Minibinder design against the ribosome association toxin RatA

Target, bacterial RatA (possibly a single domain of it): MRFTITDELPHPLDLVFSTHRDKLEELVEYLPNVESAKTVKREEDGPVVRLENHWVGATSDVPGVVRPWIKAEMLSWIDYAEWDASTHTCRWRLELGVLPGAITAKGETKFREEDGETIADMVGEFVVHPERLPGVPTFVAKKAAPALEKFIVGLISPNLRKSNAAVVEYIDDNL

Starting binder, 63 residues: DKEERLEAAENFLAFLQLPEARARKIYDDGDDDDDDEEVKELLKEFEEIIKMLSDYIEELKKQ

Predicted starting complex, target first:
């Protein structure tokens, strides 16, 4: 399932871009659904910075009755991000800690300036592969895959705006 | 084998609790009819999928 998101940030392009790229750990304070996020690898190649970011989601959104059954890897994911300052573009790919290989999650965010403000344009793709869902019979998998895609896309749109809002709040508070 | 399939099915059932729980929270906290309707439909889909998988797990245990 492909999706597009456009958001406006009332700050200069280079500041928004570099804040998104460099301030992940500081941004966590502004992200209530995130327990932690860490940049565990950073490689620089001219204007290109490649990051490996490890995320852990907050358990506060997990119902109490099912919380003892939730494994830590179900709340974690890896973000492989390539930030190109020469084009103000981030190409990103996610790996979930659960169901490895069952979900393709990738996209691109382009940042541009308009009237002294930043526009963030994202194009993403989330595909759940029903044939890769382990322990799930075909009749369940065929129903689950599209529902999970709808959930992921519907959840990500507001959370990406929360990411942009976190950048804005961080800049307002600290820069 | 059966034990591996059962474990995999139970792990997927536990995983499905996360999207179901988050959809329910968005629905309960929703402030507009249009957003609530889309989330409400998605919540029903997850509830149905969870039931289908639970029934499958119970049948698998009987074998």
């Amino acid at each position: 399932m492909r999706f597009t998101i456009t958001d406006e940030l009332p700050h200069p392009l280079d500041l928004v871009f570099s804040t998104h790229r460099d301030k992940l750990e500081e941004l966590v304070e502004y992200l209530p659904n995130v327990e932690s996020a860490k940049t565990v690898k950073r490689e620089e190649d001219g204007p290109v910075v490649r990051l490996e970011n490890h995320w852990v989601g907050a358990t506060s959104d997990v119902p109490g009755v099912v919380r003892p059954w939730i494994k830590a890897e179900m709340l974690s994911w890896i973000d492989y991000a390539e930030w190109d300052a020469s084009t103000h573009t981030c190409r990103w790919r996610l790996e979930l800690g659960v169901l490895p290989g069952a979900i393709t999650a990738k996209g691109e965010t382009k940042f541009r300036e308009e009237d002294g403000e930043t526009i963030a344009d994202m194009v993403g793709e989330f595909v759940v592969h029903p044939e890769r869902l382990p322990g799930v019979p075909t009749f369940v998998a065929k129903k689950a895959a599209p529902a999970l895609e709808k959930f992921i896309v519907g959840l990500i749109s507001p959370n990406l705006r929360k990411s942009n809002a976190a950048v804005v709040e961080y800049i307002d508070d600290n820069l | 084998d059966k034990e591996e399939r059962l474990e995999a099915a139970e792990n997927f059932l536990a995983f499905l609790q996360l999207p179901e729980a988050r959809a329910r929270k968005i629905y309960d906290d929703g402030d507009d009819d249009d957003d609530d309707e889309e989330v409400k439909e998605l919540l029903k889909e997850f509830e149905e999928i969870i039931k289908m998988l639970s029934d499958y797990i119970e049948e698998l245990k009987k074998q």

The site was a largely nonpolar surface built from the target's helices and loops. The binder's first helix lay against the target's Pro63, Val66, Ile70, Val98, Leu99 and the loop from Leu133 to Val136. Its second helix followed the stretch from Pro137 to Phe151, which includes Lys143 and Lys150. Below, residues numbered 56 or lower are the binder's, and all higher numbers are the target's.

All structures and outcomes here came from computational prediction, and none was measured in a lab. Each round tested several mutations together on the working design, the best sequence up to that point.

Round 1 made Phe15→Tyr, Arg22→Gln, Leu42→Asn and Glu48→Asp. The variant was predicted to bind much less strongly than the starting design. Tyr15 kept the target's Val98 and Leu99 but traded Leu148 for Met74, and its hydroxyl may have suited these oily neighbors poorly. Asn42 gave up the leucine's packing against Ala147, Lys150 and Phe151, and the shorter Asp48 lost the salt bridge to Lys143. Gln22 still touched Phe151.

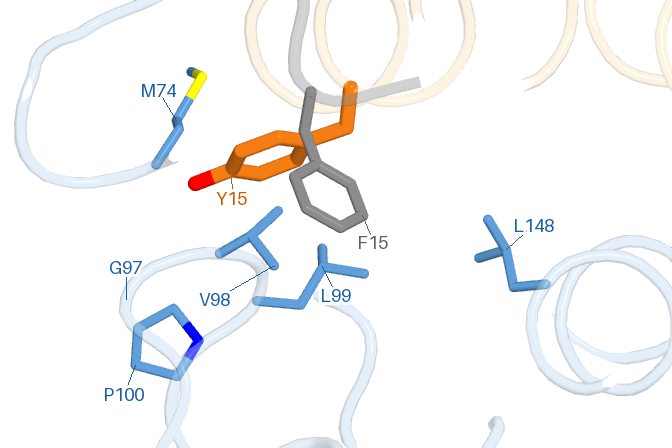
Phe15→Tyr near the target's Met74, Val98, Leu99 and Leu148, with the old side chain in gray, the new one in orange and target residues in blue. Dashes in these pictures mark polar contacts in a single prediction; some don't hold up in repeat predictions, and the text doesn't count them.

Round 2 made Ala14→Pro, Phe15→Trp, Leu18→His and Met52→Gln. With these, the binder was expected to bind far less avidly. The model could not place it reliably, so there were no new contacts to read. Proline tends to break a helix, tryptophan may have crowded the space beside the target's Val98 and Leu99, and polar groups replaced side chains that had covered Ile70, Phe139 and Val140.

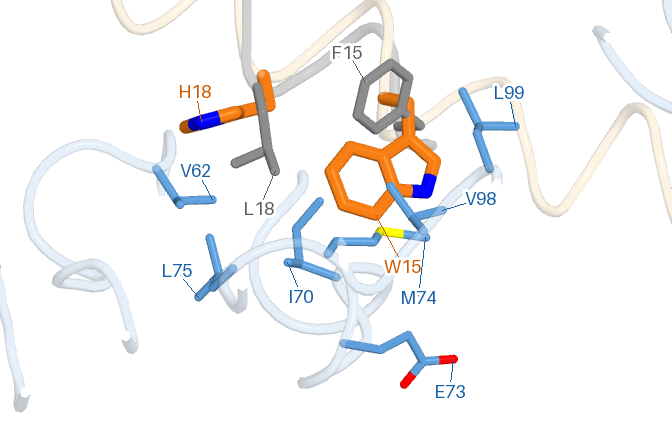
Phe15→Trp and Leu18→His, laid onto the earlier design's pose, near the target's Ile70, Met74, Val98 and Leu99.

Round 3 made Leu16→Pro, Leu18→Glu and Ala21→Val. Compared with the working design, this binder showed a large loss of predicted affinity. None of the new residues held a lasting contact, so the packing of position 18 on the target's Ile70 and of position 21 on Pro63 disappeared. Phe12 also left Ala144 and Leu148. A proline in mid-helix and a charge facing a nonpolar patch could each have dislodged the first helix.

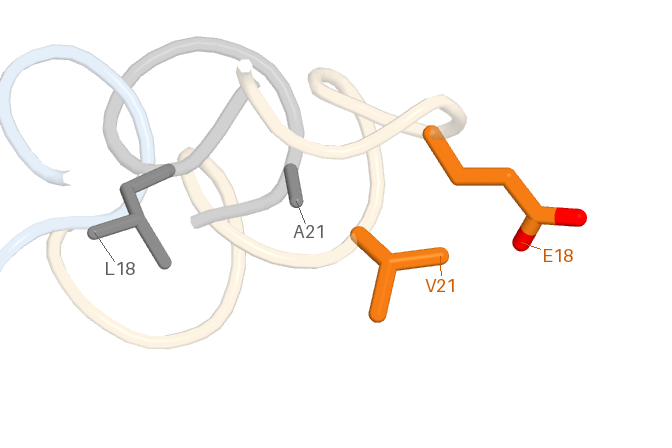
Leu18→Glu and Ala21→Val, with the old binder laid onto the new pose and no target residue close enough to draw.

Round 4 made Arg22→Trp, Glu45→Ser and Leu53→Phe. In the prediction, the variant seemed to bind about as strongly as the working design. Trp22 reached beyond the target's Phe151 to Asp61, Val62, Pro63 and Leu155, and Phe53 settled against Val136, Pro137 and Val140. Ser45 gave up the salt bridge to Lys150. Gains and losses may have cancelled, but the wider aromatic contacts brought no net benefit, and the starting design was retained.

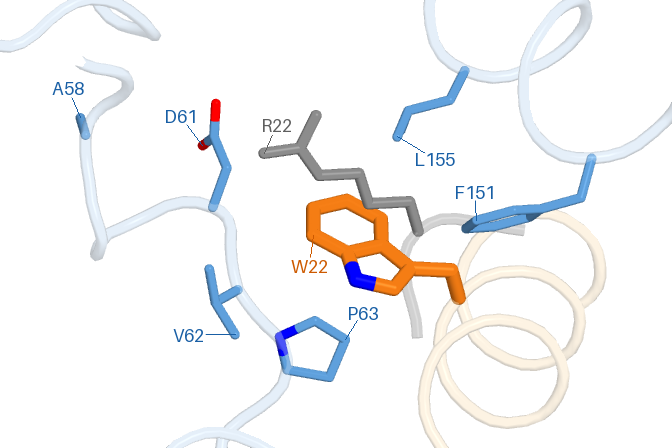
Arg22→Trp among the target's Asp61, Val62, Pro63, Phe151 and Leu155.

Round 5 made Ala8→Ile, Phe12→Leu, Leu18→Val and Lys25→Glu. The modelled binder bound far less avidly. Phe12 had spanned the target's Leu99, Leu133, Val136, Ala144 and Leu148, whereas Leu12 reached only Leu99 and Val136. Ile8 stayed on Pro134, Val18 stayed on Ile70, and position 25 remained off the interface. Valine favors helices less than leucine does and may have contributed, but no single mutation could be blamed.

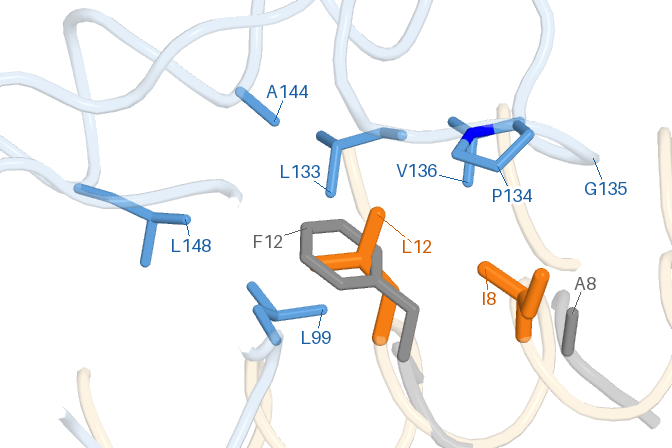
Phe12→Leu and Ala8→Ile beside the target's Leu99, Leu133, Pro134, Val136, Ala144 and Leu148.

Round 6 made Phe12→Leu, Asp35→Leu, Ile49→Leu and Tyr56→His. Computed affinity fell sharply against the working design. Here Leu12 touched only the target's Leu99. Leu49 kept Lys143 and Ala144, His56 kept Pro137, and position 35 stayed clear of the target. Subtler changes in fit along the second helix may have mattered, and a new salt bridge from Glu7 to Lys71 did not rescue the variant.

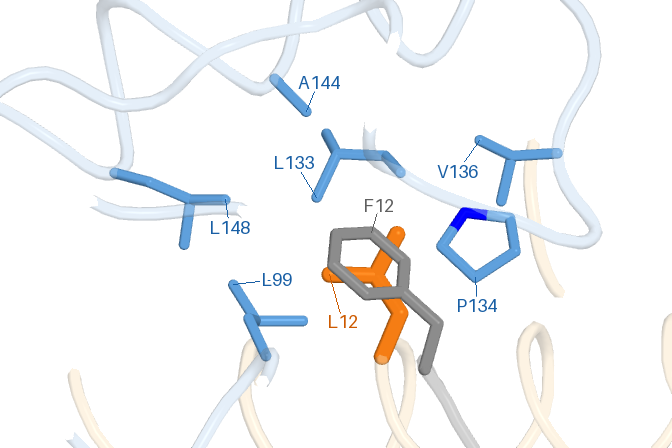
Phe12→Leu with the target's Leu99, Leu133, Val136, Ala144 and Leu148.

Round 7 made Phe12→Leu, Gln17→Arg, Pro19→Asn and Ile26→Met. This variant was predicted to bind more strongly, and it became the working design with all four mutations. Pro19 had touched only the target's Phe151, while Asn19 packed against Leu148, Phe151 and Ile152. Removing the proline may also have let the first helix form more regularly. Met26 reached Phe151 and Leu155, where isoleucine had made no steady contact, and position 17 moved from Val66 to Trp69, whose ring is a good partner for arginine.

Leu12 again reached only Leu99 and Val136, and the salt bridge from Glu48 to Lys143 was lost. Since Phe12→Leu had also appeared in two much weaker variants, its companions probably decided the outcome.

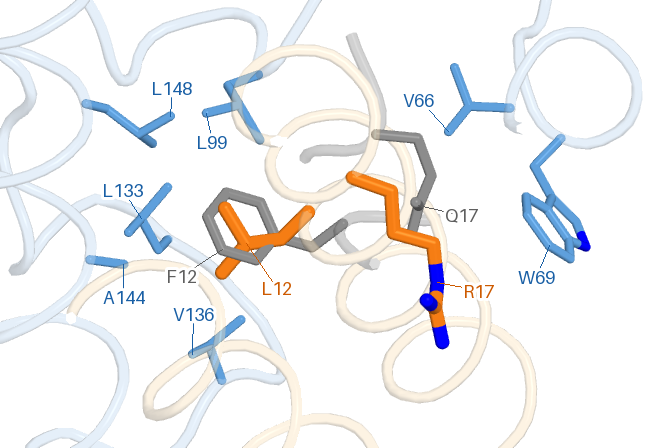
Phe12→Leu and Gln17→Arg with the target's Val66, Trp69, Leu99, Val136 and Leu148.

Round 8 made Arg5→Gln, Asn19→Glu and Glu45→Ala. With these, the binder was expected to bind much less avidly than the new working design. Glu19 lost the target's Leu148 and put a charge beside Phe151 and Ile152, where shedding water would probably be costly. Gln5 stayed on Gly135. Ala45 lost the Lys150 salt bridge, although round 4 had absorbed that loss without an overall decline.

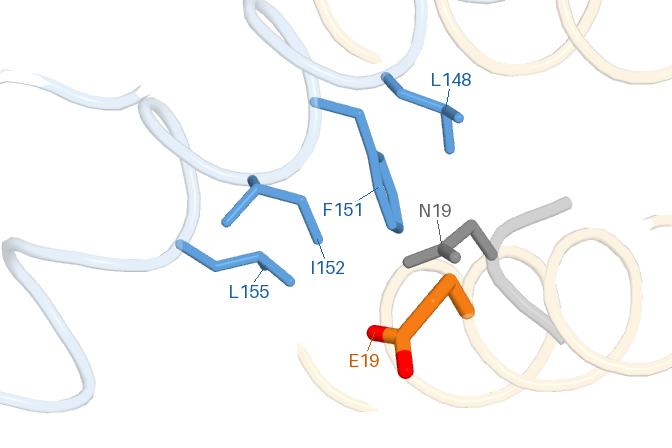
Asn19→Glu beside the target's Leu148, Phe151, Ile152 and Leu155.

Round 9 made Asn19→His, Ala21→Leu, Ala23→Phe and Leu53→Val. The resulting binder showed a large drop in predicted affinity. His19 retained only the target's Ile152. Leu21 touched the same Pro63 and Val66 as alanine had, Phe23 added Leu155 to Phe151, and position 53 shifted from Val140 to Val136. Both Arg22 and Met26 came off Phe151, suggesting that the bulkier residues had displaced their neighbors.

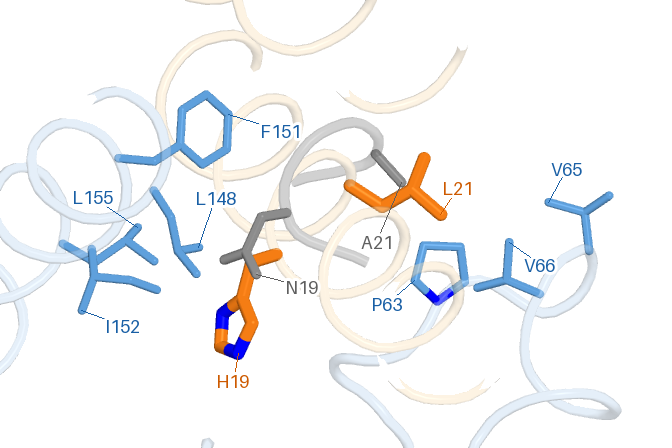
Asn19→His and Ala21→Leu near the target's Pro63, Val66, Leu148, Phe151 and Ile152.

Round 10 made Leu12→Ile, Arg17→Lys and Ala21→Met. The variant seemed, in the model, to bind less strongly than the working design. Ile12 kept the target's Val136 but lost Leu99, perhaps because isoleucine carries its bulk nearer the backbone. Lys17 preserved the charge yet left Trp69, hinting that arginine's flat end group had mattered. Met21 added Val65 to Pro63 and Val66 without making up the difference.

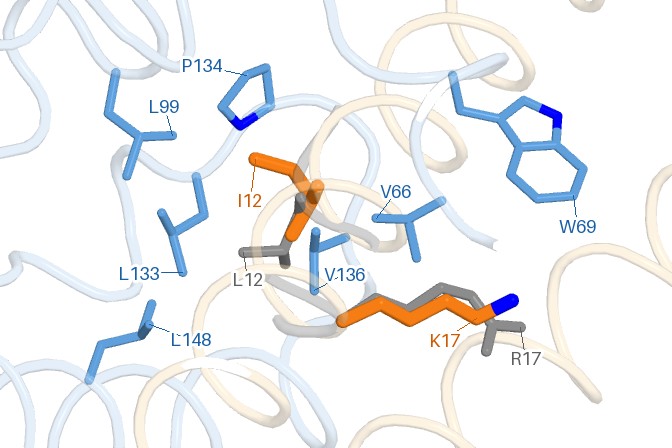
Leu12→Ile and Arg17→Lys near the target's Trp69, Leu99 and Val136.

Round 11 made Ala14→Met, Phe15→Gly and Leu16→Glu. Binding was predicted to be far less avid, and no dependable pose emerged. In the working design, Ala14 lay against the target's Trp69 and Met74, Phe15 against Val98, Leu99, Leu148 and Ile152, and Leu16 against Leu148. Glycine removed the ring entirely and glutamate put a charge next to the vacancy, which probably undid the nonpolar center of the interface.

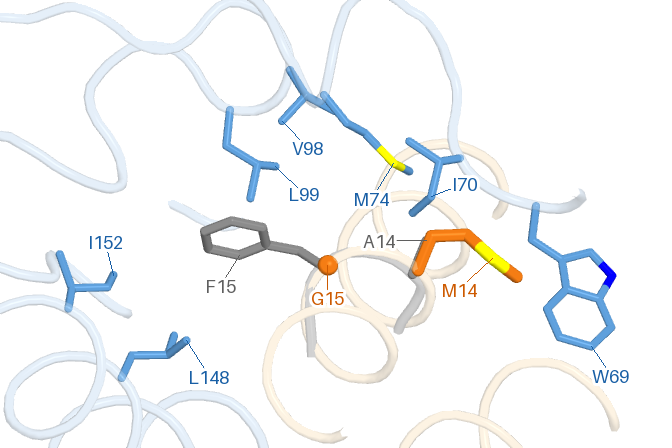
Ala14→Met and Phe15→Gly with the target's Trp69, Met74, Val98, Leu99, Leu148 and Ile152.

Round 12 made Phe15→Ile, Ala21→Phe, Met26→Gln and Leu42→Val. Relative to the working design, computed affinity was much lower. Ile15 kept the target's Leu148 but exchanged Val98, Leu99 and Ile152 for Met74 and Phe151, so being nonpolar was apparently not enough to stand in for the ring. Phe21 added Val65. Gln26 and Val42 both lost their hold on the target, including Phe151, and Leu12 came away from Leu99 and Val136.

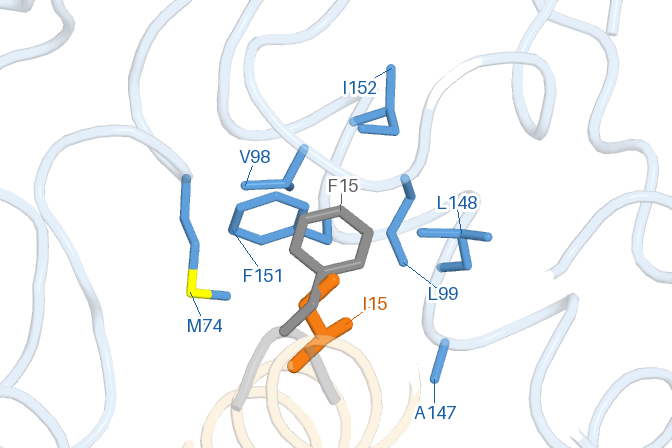
Phe15→Ile among the target's Met74, Val98, Leu99, Leu148, Phe151 and Ile152.

Round 13 made Ala9→Lys, Leu12→Ile and Ala21→Ile. The variant was predicted to bind far less strongly. Its placement was too uncertain for contacts to explain the result. Ala9 had only grazed the target's Gly135 and Val136. The other two mutations put side chains that branch near the backbone opposite Leu99 and Pro63, where they may have fitted poorly.

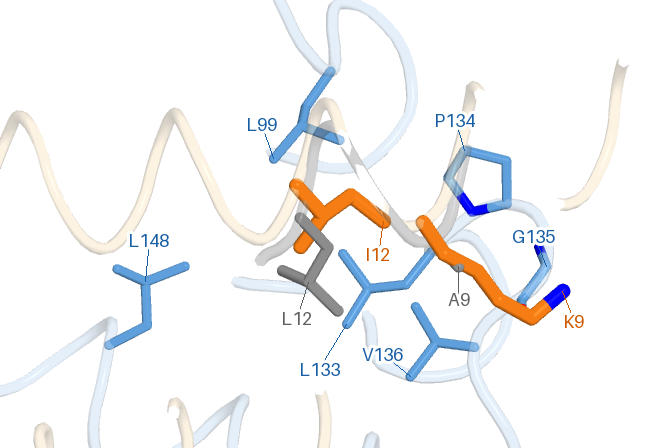
Leu12→Ile and Ala9→Lys near the target's Leu99, Gly135 and Val136.

Round 14 made Arg5→Trp, Ala8→Glu, Arg22→Met and Tyr56→Ser. With these, the binder was expected to bind much less avidly, and again the model found no trustworthy arrangement. Arg5, Ala8 and Tyr56 had all met the target's loop from Pro134 to Pro137, with Tyr56 hydrogen bonding to the Gly135 backbone. Changing all three may have released that end of the interface. Methionine also could not reproduce Arg22's salt bridge to Asp61.

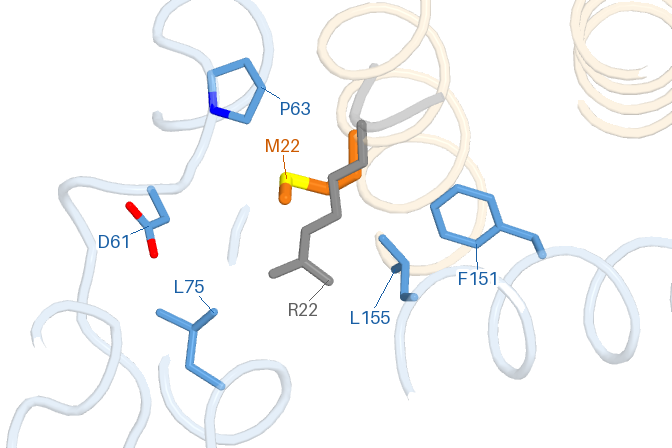
Arg22→Met near the target's Asp61, Pro63, Phe151 and Leu155.

Round 15 made Ala8→Met, Ala14→Lys and Ile49→Val. This binder showed a loss of predicted affinity against the working design. Met8 added the target's Gly135 to Pro134, Lys14 remained on Trp69 and Met74, and Val49 remained on Lys143 and Ala144. These nearly unchanged contacts did not explain the decline, though the smaller valine may have packed less snugly.

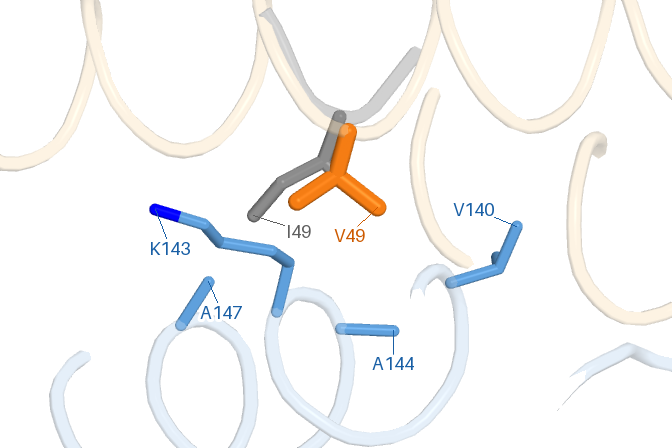
Ile49→Val beside the target's Val140, Lys143, Ala144 and Ala147.

Round 16 made Ala8→Ile, Glu41→Ser and Glu45→Gln. The variant was predicted to bind more strongly and became the working design. Ile8 covered the target's Leu133 as well as Pro134, a plausible nonpolar gain, though in round 5 the same mutation had reached only Pro134 in a much weaker variant. Position 41 stayed off the interface. Gln45 gave up the Lys150 salt bridge and merely brushed Ala147, while Leu42 regained its packing on Lys150. Hydrogen bonds from Asn11 to Lys71 and from Tyr56 to Gly135 also went, so the improvement came despite these polar losses.

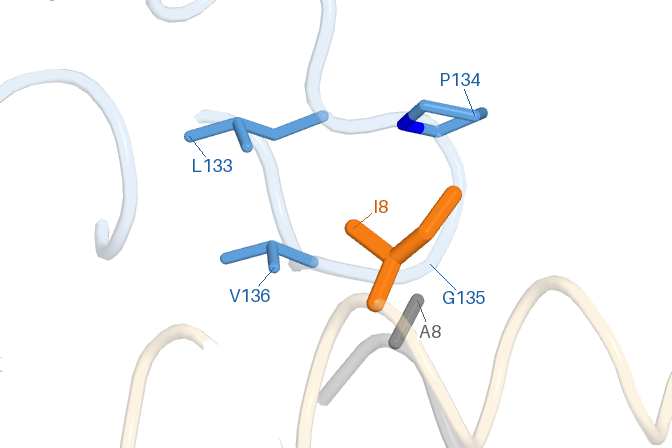
Ala8→Ile against the target's Leu133, Pro134, Gly135 and Val136.

The round 16 design was the best overall, with a confidently modelled interface and much stronger predicted binding than the start. It carried Ala8→Ile, Phe12→Leu, Gln17→Arg, Pro19→Asn, Ile26→Met, Glu41→Ser and Glu45→Gln.

Final binder: DKEERLEIAENLLAFLRLNEARARKMYDDGDDDDDDEEVKSLLKQFEEIIKMLSDYIEELKKQ

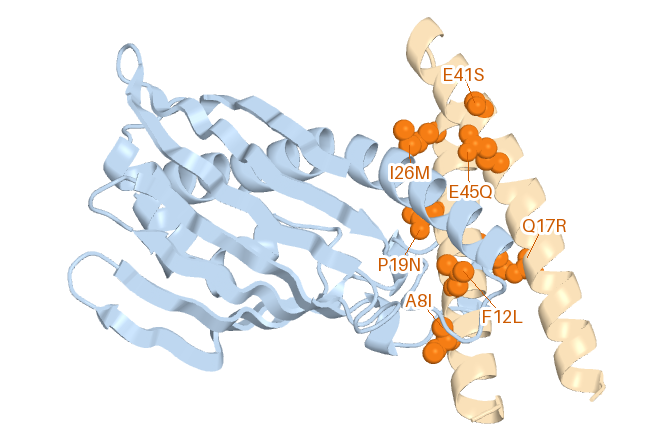
The final complex, with the target in pale blue, the binder in pale orange and side chains that differ from the start as orange spheres.

Because mutations always came in groups, preferences at single positions remained inferences. The predictions favored an unbroken first helix centered on Phe15, packed against the target's Val98, Leu99, Leu148 and Ile152. Around it, they favored nonpolar side chains at 8, 12, 16 and 18, small alanines at 14 and 21, arginine at 17 against Trp69, neutral asparagine at 19, and methionine at 26 reaching Phe151 and Leu155. On the second helix, they favored keeping Leu42, Phe46, Ile49, Met52, Leu53 and Tyr56 along the target's Pro137 to Phe151. The salt bridges to Lys143 and Lys150 appeared dispensable.

Every variant that replaced Phe15, enlarged Ala21 or shortened Leu42 had weaker predicted binding. The predictions likewise argued against proline within the first helix, isoleucine at 12, and acidic side chains at 8, 16, 18 or 19, where the target presented a nonpolar surface.